# Interface mutations in a minibinder against a polyhydroxyalkanoic acid system protein

The surface that the binder covers is made largely of loops, with parts of the neighbouring helices. It combines a stretch rich in nonpolar side chains with a polar loop bearing serine and glutamine, and with a helix that presents both a lysine and a glutamate. It belongs to a polyhydroxyalkanoic acid system protein from Bdellovibrionales.

Target sequence: MPKLNFEMPAHLSADQAFTKIQTFLNSDNNFKKFDPKVSATFDQSNKSCQINGSQFKADLKIKPQDDKCSVAIEVDIPFALSLFKGKIKEEIEKAFKKVLT

The starting design is a minibinder of 81 residues that meets this surface with its first and second helices.

Starting sequence: NEEERKAEKRFKVGEKLMATGPKEESNILVYLLFFKFLKEFLRKMEPSSRSGRRARRYRLKRATEFQEVLRKKLAEVRAAQ

The two are predicted to dock like this:
């Protein structure tokens, strides 16, 4: 199963980023509108999240960096979409850039 | 050119996906997203020849037709749940 890995820096503390990500993923976002079976499980102590959809799986880990943080994202990509890894990364970055601002 | 090579390869993958006859909602949703991304790629291409522009137009039309088939299948699957 092909994987997509990248990190996004955020001008937020790890706690602030976790709260914003949790609020976003629990809201009626575009990912959930496309695939209503999307669900997320949160781990506050590790500042991590597991996201499961019908054919997608993602793991987020928030890494504290001084008074800011970095969000590490790993996505298991369905084989059918393997040729569009770059496009998928762009879409995820766009969505989370709004969340982490 | 490289864009035309990518277009041909990706479109052929799309044809193979449709040939599998997807019946599960999760596969149908992934294939709909595949053709959405394929069409976005095709729209951004800048073919330099008449034959390249004609091929792009054909592939865009076919991708749209494939999405119509997939949307009908999705509606049928959801109605049966």
């Amino acid at each position: 199963m092909p994987k997509l890995n990248f990190e996004m820096p955020a001008h937020l503390s790890a706690d602030q980023a976790f709260t914003k990500i949790q609020t976003f993923l629990n809201s009626d976002n575009n990912f959930k509108k496309f695939d209503p079976k999307v669900s997320a499980t949160f781990d506050q102590s590790n500042k991590s999240c597991q996201i499961n959809g019908s054919q997608f799986k993602a793991d987020l880990k928030i890494k504290p960096q001084d008074d800011k943080c970095s969000v590490a994202i790993e996505v298991d990509i369905p084989f059918a979409l393997s040729l569009f890894k770059g496009k998928i990364k762009e879409e995820i970055e766009k969505a989370f850039k709004k969340v982490l601002t | 050119n490289e864009e035309e090579r990518k277009a041909e390869k990706r479109f052929k993958v799309g044809e193979k996906l449709m040939a599998t006859g997807p019946k599960e909602e999760s596969n149908i949703l992934v294939y709909l997203l595949f053709f959405k991304f394929l069409k976005e790629f095709l729209r951004k291409m800048e073919p330099s020849s008449r034959s390249g522009r004609r091929a792009r137009r054909y592939r865009l039309k076919r991708a749209t037709e494939f999405q119509e088939v997939l949307r009908k299948k999705l509606a049928e699957v959801r109605a049966a749940q």

All structures, and all effects on binding described here, come from computation and have not been measured. Each round makes one mutation in the reference, meaning the best design so far, which is initially the starting design.

1. Mutating serine 26 to histidine, in the binder's second helix, is expected to reduce affinity. The serine lies against target Ser54 and Gln55 and hydrogen bonds to the latter. Histidine keeps only the Ser54 contact, and binder Asn27 also loses its bond to Gln55, suggesting that the ring fits this polar loop poorly. Serine is retained.

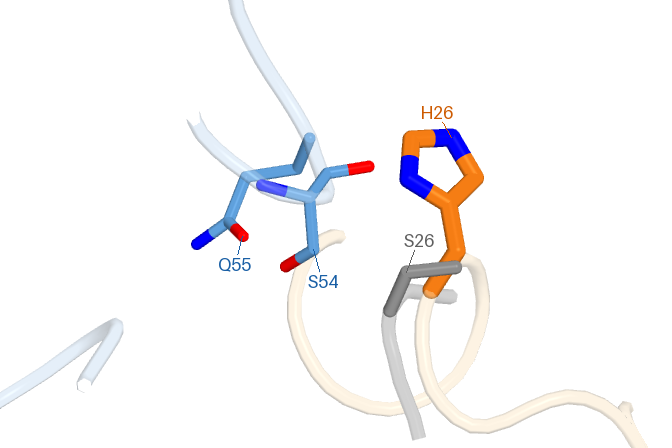
Serine 26 (gray) to histidine (orange), with target Ser54 and Gln55 in blue. The close-ups each come from a single predicted structure, whose polar contacts are dashed; only those that persist from model to model count as bonds in the text.

2. Serine 26 to valine is also predicted to lower affinity. Valine still touches target Ser54 and Gln55, but it has no hydroxyl with which to bond to the glutamine. Contact alone appears not to replace that hydrogen bond, and the reference stands.

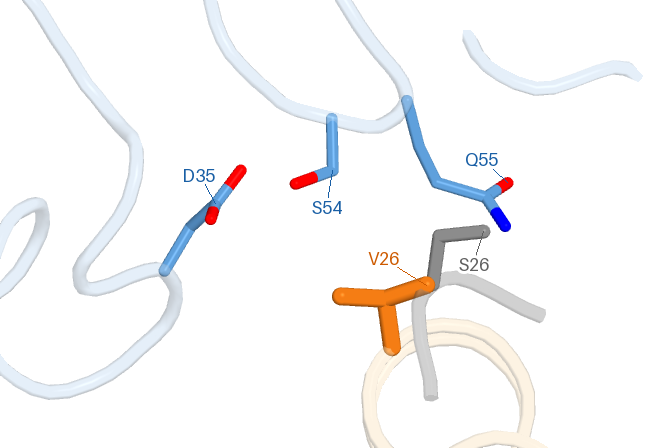
Serine 26 to valine, with target Asp35, Ser54 and Gln55.

3. With glutamate 40 to arginine, further along the second helix, the expected affinity falls. Glutamate forms a salt bridge with target Lys87 while lying near the like-charged target Glu91. Arginine pairs with Glu91 instead, and binder Arg78 gains a hydrogen bond to the backbone of target Phe34. The original pairing may matter more because binder Lys44 already places a positive charge near Lys87. Glutamate stays.

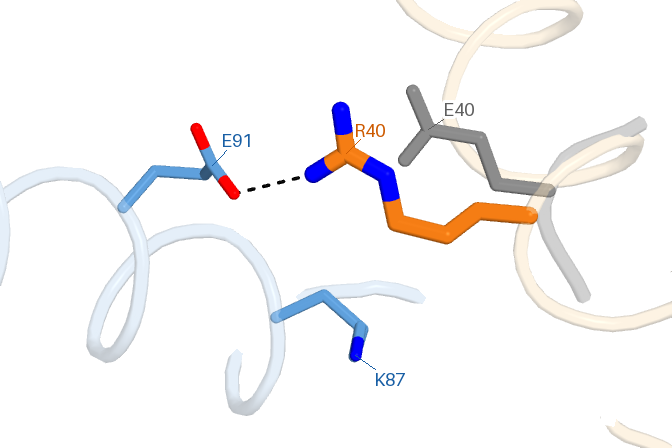
Glutamate 40 to arginine, with target Lys87 and Glu91.

4. Leucine 33 to isoleucine, in the second helix, leaves predicted affinity about the same. Both isomers contact target Leu81, and isoleucine also reaches target Phe34, whose backbone again gains a bond from binder Arg78. The site seems to accept either nonpolar shape, but the added contacts bring no clear benefit and the mutation is not adopted.

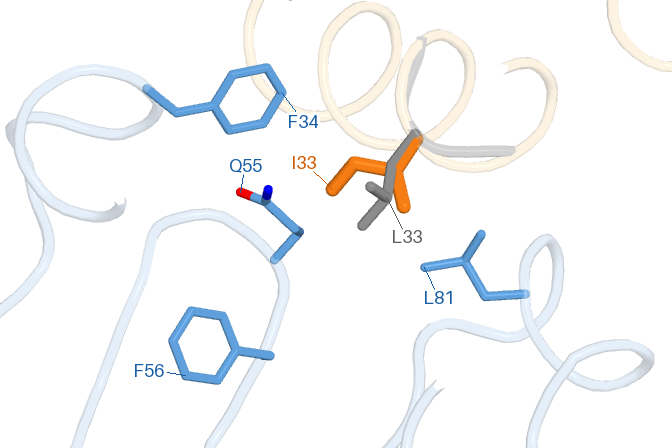
Leucine 33 to isoleucine, with target Phe34, Gln55, Phe56 and Leu81.

5. Changing asparagine 27 to lysine is expected to have little effect on affinity. The asparagine, in the second helix, hydrogen bonds to target Gln55, which lysine only grazes. This bond therefore looks more dispensable than the one from neighbouring binder Ser26. The reference is unchanged.

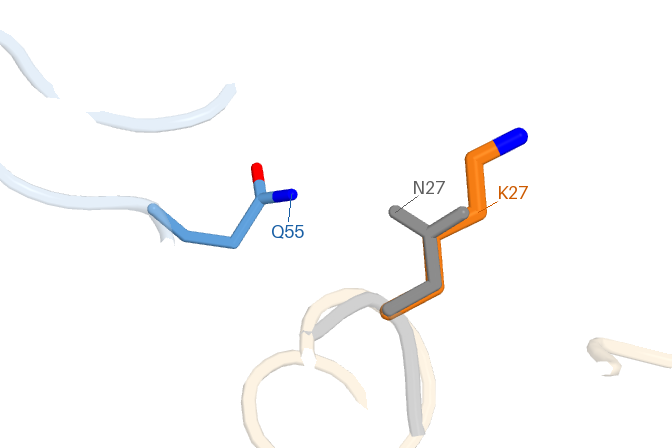
Asparagine 27 to lysine, with target Gln55.

6. For serine 26 to leucine, the prediction is reduced affinity. Like valine, leucine rests against target Ser54 and Gln55 without a hydrogen bond. Histidine, valine and leucine are all larger than serine and all lose that bond, so size, bonding or both may be responsible. Serine remains.

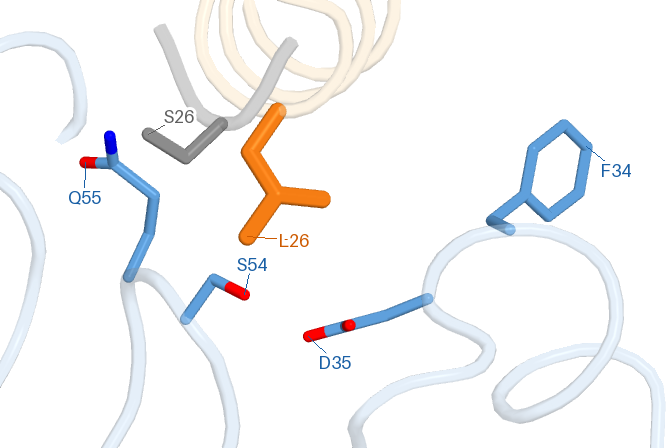
Serine 26 to leucine, with target Phe34, Asp35, Ser54 and Gln55.

7. In the first helix, arginine 10 to methionine is predicted to be roughly neutral for affinity. Arginine lies against target Phe84 and donates a hydrogen bond to the backbone of target Leu83. Methionine preserves only the Phe84 contact, which suggests that a long side chain against the ring is sufficient here. The reference keeps arginine.

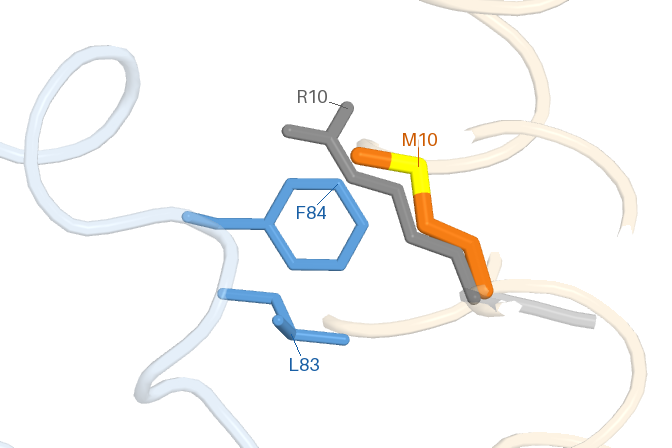
Arginine 10 to methionine, with target Leu83 and Phe84.

8. Valine 30 to asparagine, in the second helix, is expected to weaken binding. Valine touches target Gln55, Pro78 and Leu81, spanning the polar loop and the nonpolar stretch. Asparagine loses Leu81, probably because an amide is a poor partner for a hydrocarbon side chain. The mutation is set aside.

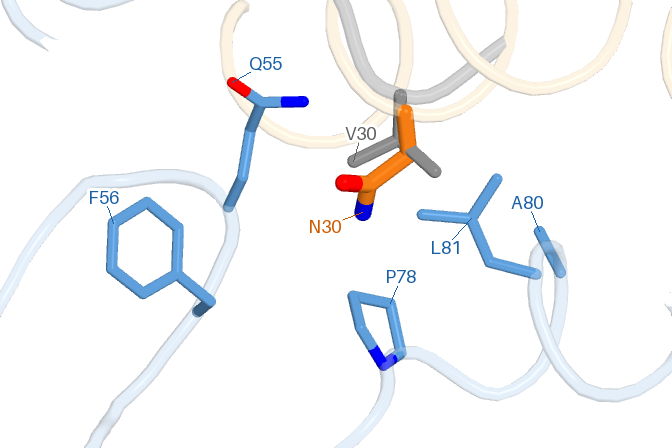
Valine 30 to asparagine, with target Gln55, Phe56, Pro78, Ala80 and Leu81.

9. Mutating phenylalanine 37 to glycine is expected to reduce affinity greatly. From the second helix, the ring contacts target Phe84, Lys87 and Ile88. The glycine variant cannot be placed reliably on the target, so its contacts are unknown. Removing the side chain plausibly leaves a gap and may also loosen the helix. Phenylalanine is kept.

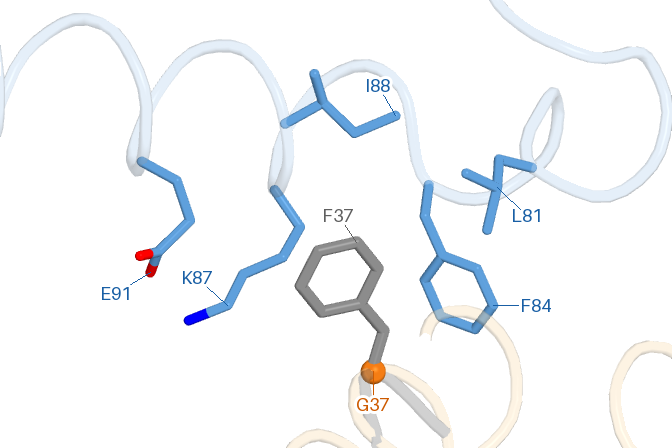
Phenylalanine 37 to glycine, overlaid on the reference pose, with target Leu81, Phe84, Lys87, Ile88 and Glu91.

10. After mutation of the binder's phenylalanine 34 to serine, predicted affinity is about the same. This second-helix ring contacts target Leu81 and Phe84, whereas serine bonds to the backbone of target Ala80. Binder Lys9 and Arg10 gain contact with target Leu83, and binder Leu17 with target Phe79, while binder Ser26 and Phe37 part from target Ser54 and Ile88, respectively. Gains and losses may cancel, and the reference stands.

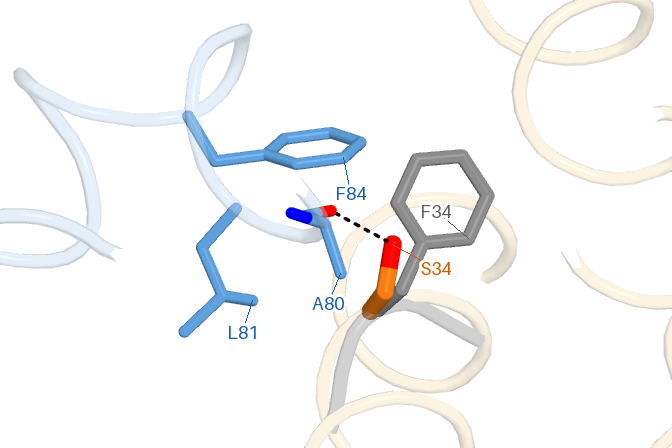
Binder phenylalanine 34 to serine, with target Ala80, Leu81 and Phe84.

11. Phenylalanine 37 to valine brings a large drop in expected affinity. Valine still reaches target Phe84 and Lys87 but loses Ile88. A short, branched side chain probably covers much less of this surface than the ring does, so nonpolar character alone seems insufficient. The mutation is discarded.

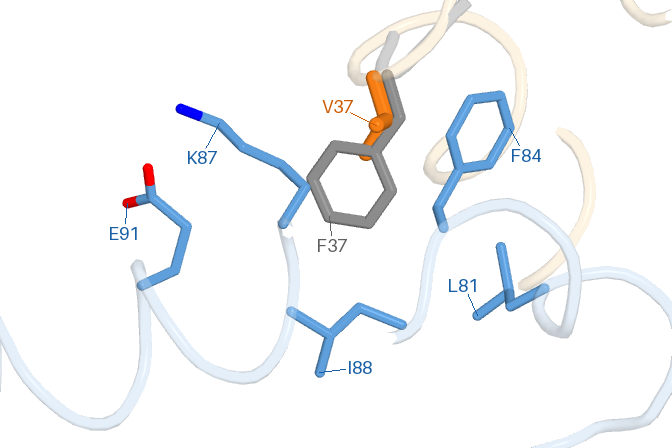
Phenylalanine 37 to valine, with target Leu81, Phe84, Lys87, Ile88 and Glu91.

12. Valine 30 to tyrosine is expected to enhance affinity. Tyrosine keeps the contacts with target Gln55, Pro78 and Leu81 and adds Ala80. Binder Arg10, Val13 and Leu29 gain close contact with target Leu83, Ala80 and Pro36, respectively. Meanwhile binder Tyr31 leaves Ala80, and binder Ser26 no longer nestles against target Ser54 and Gln55, though its hydrogen bond survives. The larger ring plausibly fills the space between the loops more fully. This variant becomes the reference.

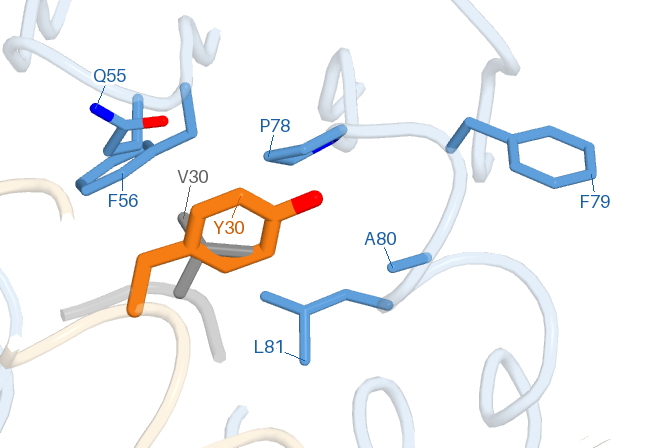
Valine 30 to tyrosine, with target Gln55, Phe56, Pro78, Phe79, Ala80 and Leu81.

13. Phenylalanine 37 to isoleucine lowers predicted affinity relative to the new reference. In that design the ring spans target Leu81, Phe84, Lys87, Ile88 and Glu91, of which isoleucine retains only Phe84. As with valine, a branched aliphatic group appears to lack the necessary reach. Phenylalanine stays.

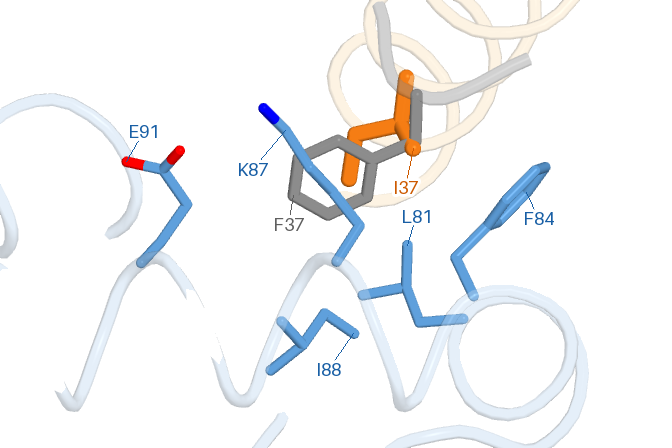
Phenylalanine 37 to isoleucine, with target Leu81, Phe84, Lys87, Ile88 and Glu91.

14. Changing leucine 33 to asparagine is expected to reduce affinity. Leucine now touches target Phe34 and Leu81; asparagine stays against Phe34 and bonds to its backbone, but loses Leu81. Elsewhere, binder Val13 leaves target Ala80, binder Ser26 loses its bond to target Gln55, and binder Glu40 gives up its salt bridge with target Lys87 and lies near target Glu91. Since isoleucine is tolerated, the position seems to need a nonpolar group. Leucine is retained.

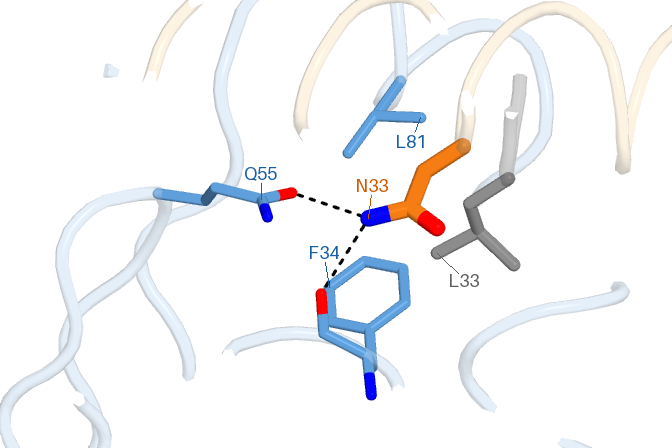
Leucine 33 to asparagine, with target Phe34, Gln55 and Leu81.

15. For lysine 9 to arginine, in the first helix, no appreciable change in affinity is expected. Lysine only brushes target Leu83, and arginine is similarly peripheral to target Phe79 and Leu83. Exchanging positive residues at the rim probably alters little, and the reference keeps lysine.

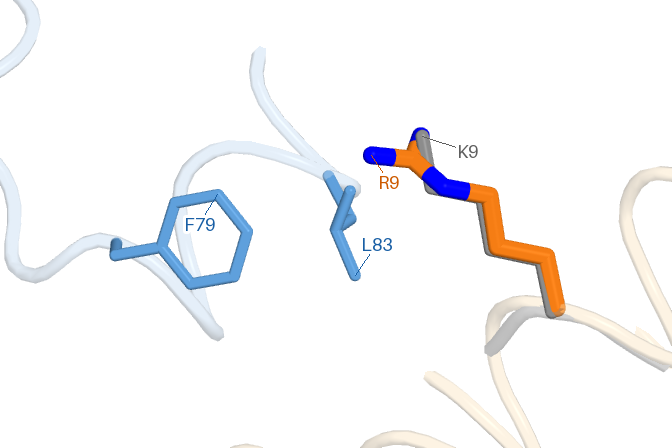
Lysine 9 to arginine, with target Phe79 and Leu83.

16. Leucine 17 to glutamate, also in the first helix, is predicted to weaken binding. Leucine rests against target Ala80, whereas glutamate finds no lasting partner. Binder Ser26 also loses its bond to target Gln55, and binder Leu29 its contact with target Pro36. A carboxylate likely prefers water to this nonpolar patch. The mutation is not carried forward.

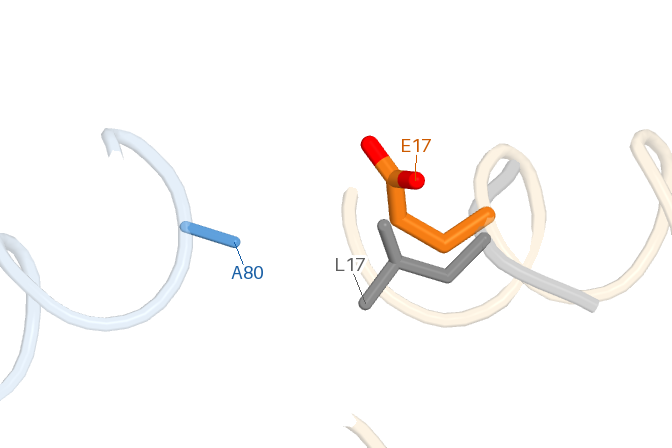
Leucine 17 to glutamate, with target Ala80.

17. With tyrosine 30 to glutamate, expected affinity declines. Glutamate keeps target Pro78, Ala80 and Leu81 and bonds to the Ala80 backbone, but loses Gln55. Binder Ser26 trades its bond to Gln55 for contact with target Ser54, and binder Arg10 and Val13 lose close contact with target Leu83 and Ala80, respectively. Target Asp35 now meets binder Leu29 but also lies near the like-charged binder Glu25. Together with the asparagine result, this suggests that strongly polar side chains suit the site poorly. Tyrosine remains.

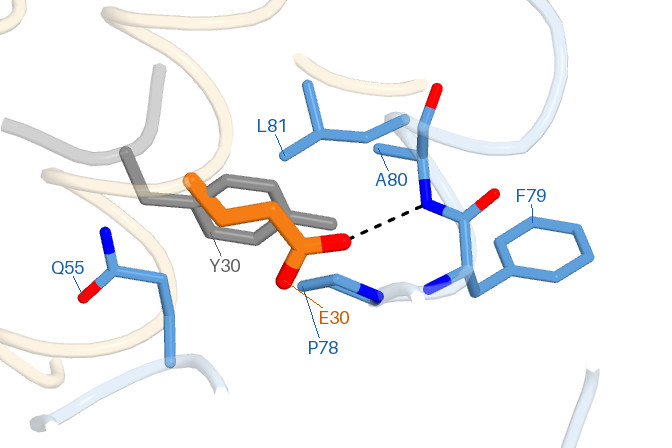
Tyrosine 30 to glutamate, with target Gln55, Pro78, Phe79, Ala80 and Leu81.

18. Phenylalanine 37 to asparagine is expected to cut affinity sharply. As with glycine, no dependable bound arrangement emerges, so there are no new contacts to interpret. A small amide presumably cannot replace a ring that lies across target Leu81, Phe84 and the adjoining helix. The reference is unchanged.

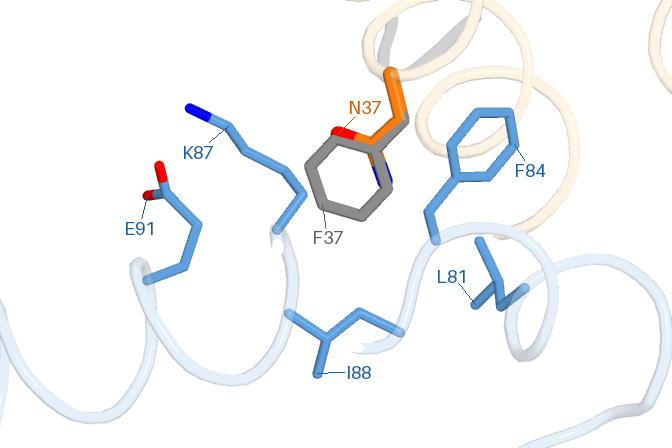
Phenylalanine 37 to asparagine, overlaid on the reference pose, with target Leu81, Phe84, Lys87, Ile88 and Glu91.

19. Mutating valine 13 to histidine, in the first helix, enhances predicted affinity. Valine touches target Ala80 and Leu83; histidine keeps Leu83, reaches target Phe79 and hydrogen bonds to the Ala80 backbone. Binder Lys9, Leu17 and Tyr30 gain contact with target Leu83, Phe79 and Phe34, respectively. Binder Leu29 leaves target Pro36, and binder Tyr30 and Phe34 leave Ala80. The imidazole may suit this loop because it offers a flat face to side chains and a polar edge to the backbone. The mutation is adopted.

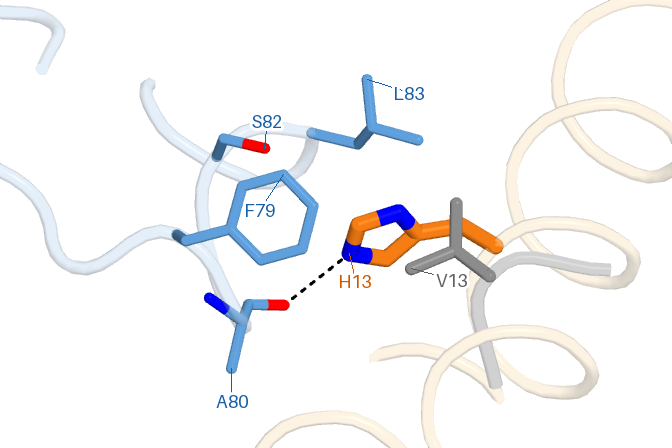
Valine 13 to histidine, with target Phe79, Ala80, Ser82 and Leu83.

The best design overall carries valine 30 to tyrosine and valine 13 to histidine, and it is expected to bind far more strongly than the starting design. In its confidently modelled interface, binder Tyr30 contacts target Phe34, Asp35, Gln55, Phe56, Pro78 and Leu81 and hydrogen bonds to Asp35.

Final sequence: NEEERKAEKRFKHGEKLMATGPKEESNILYYLLFFKFLKEFLRKMEPSSRSGRRARRYRLKRATEFQEVLRKKLAEVRAAQ

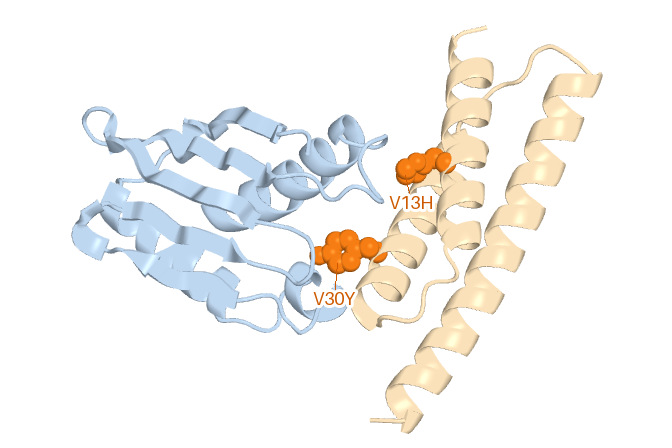
The final complex, with the target in pale blue, the binder in pale orange and the mutated side chains, binder His13 and Tyr30, as orange spheres.

Against this target, the predictions favor rings at binder positions 37, 30 and 13: phenylalanine lying across target Phe84 and the adjoining helix, tyrosine bridging the polar loop and the nonpolar stretch, and histidine meeting target Phe79 and Leu83 while bonding to the Ala80 backbone. Around them, they favor nonpolar side chains at binder positions 17 and 33, a small hydrogen-bonding serine at 26 facing target Gln55, and glutamate at 40 facing target Lys87. Binder positions 9, 10, 27 and 34 each tolerate the one substitution tried.

The predictions weigh most heavily against smaller side chains at binder position 37. They also disfavor bulkier replacements for Ser26, charge reversal at 40, and the amide or acidic groups tried at 17, 30 and 33. At the last two positions, even a new hydrogen bond to the target's backbone is not expected to make up for giving up a well-fitting, largely nonpolar side chain.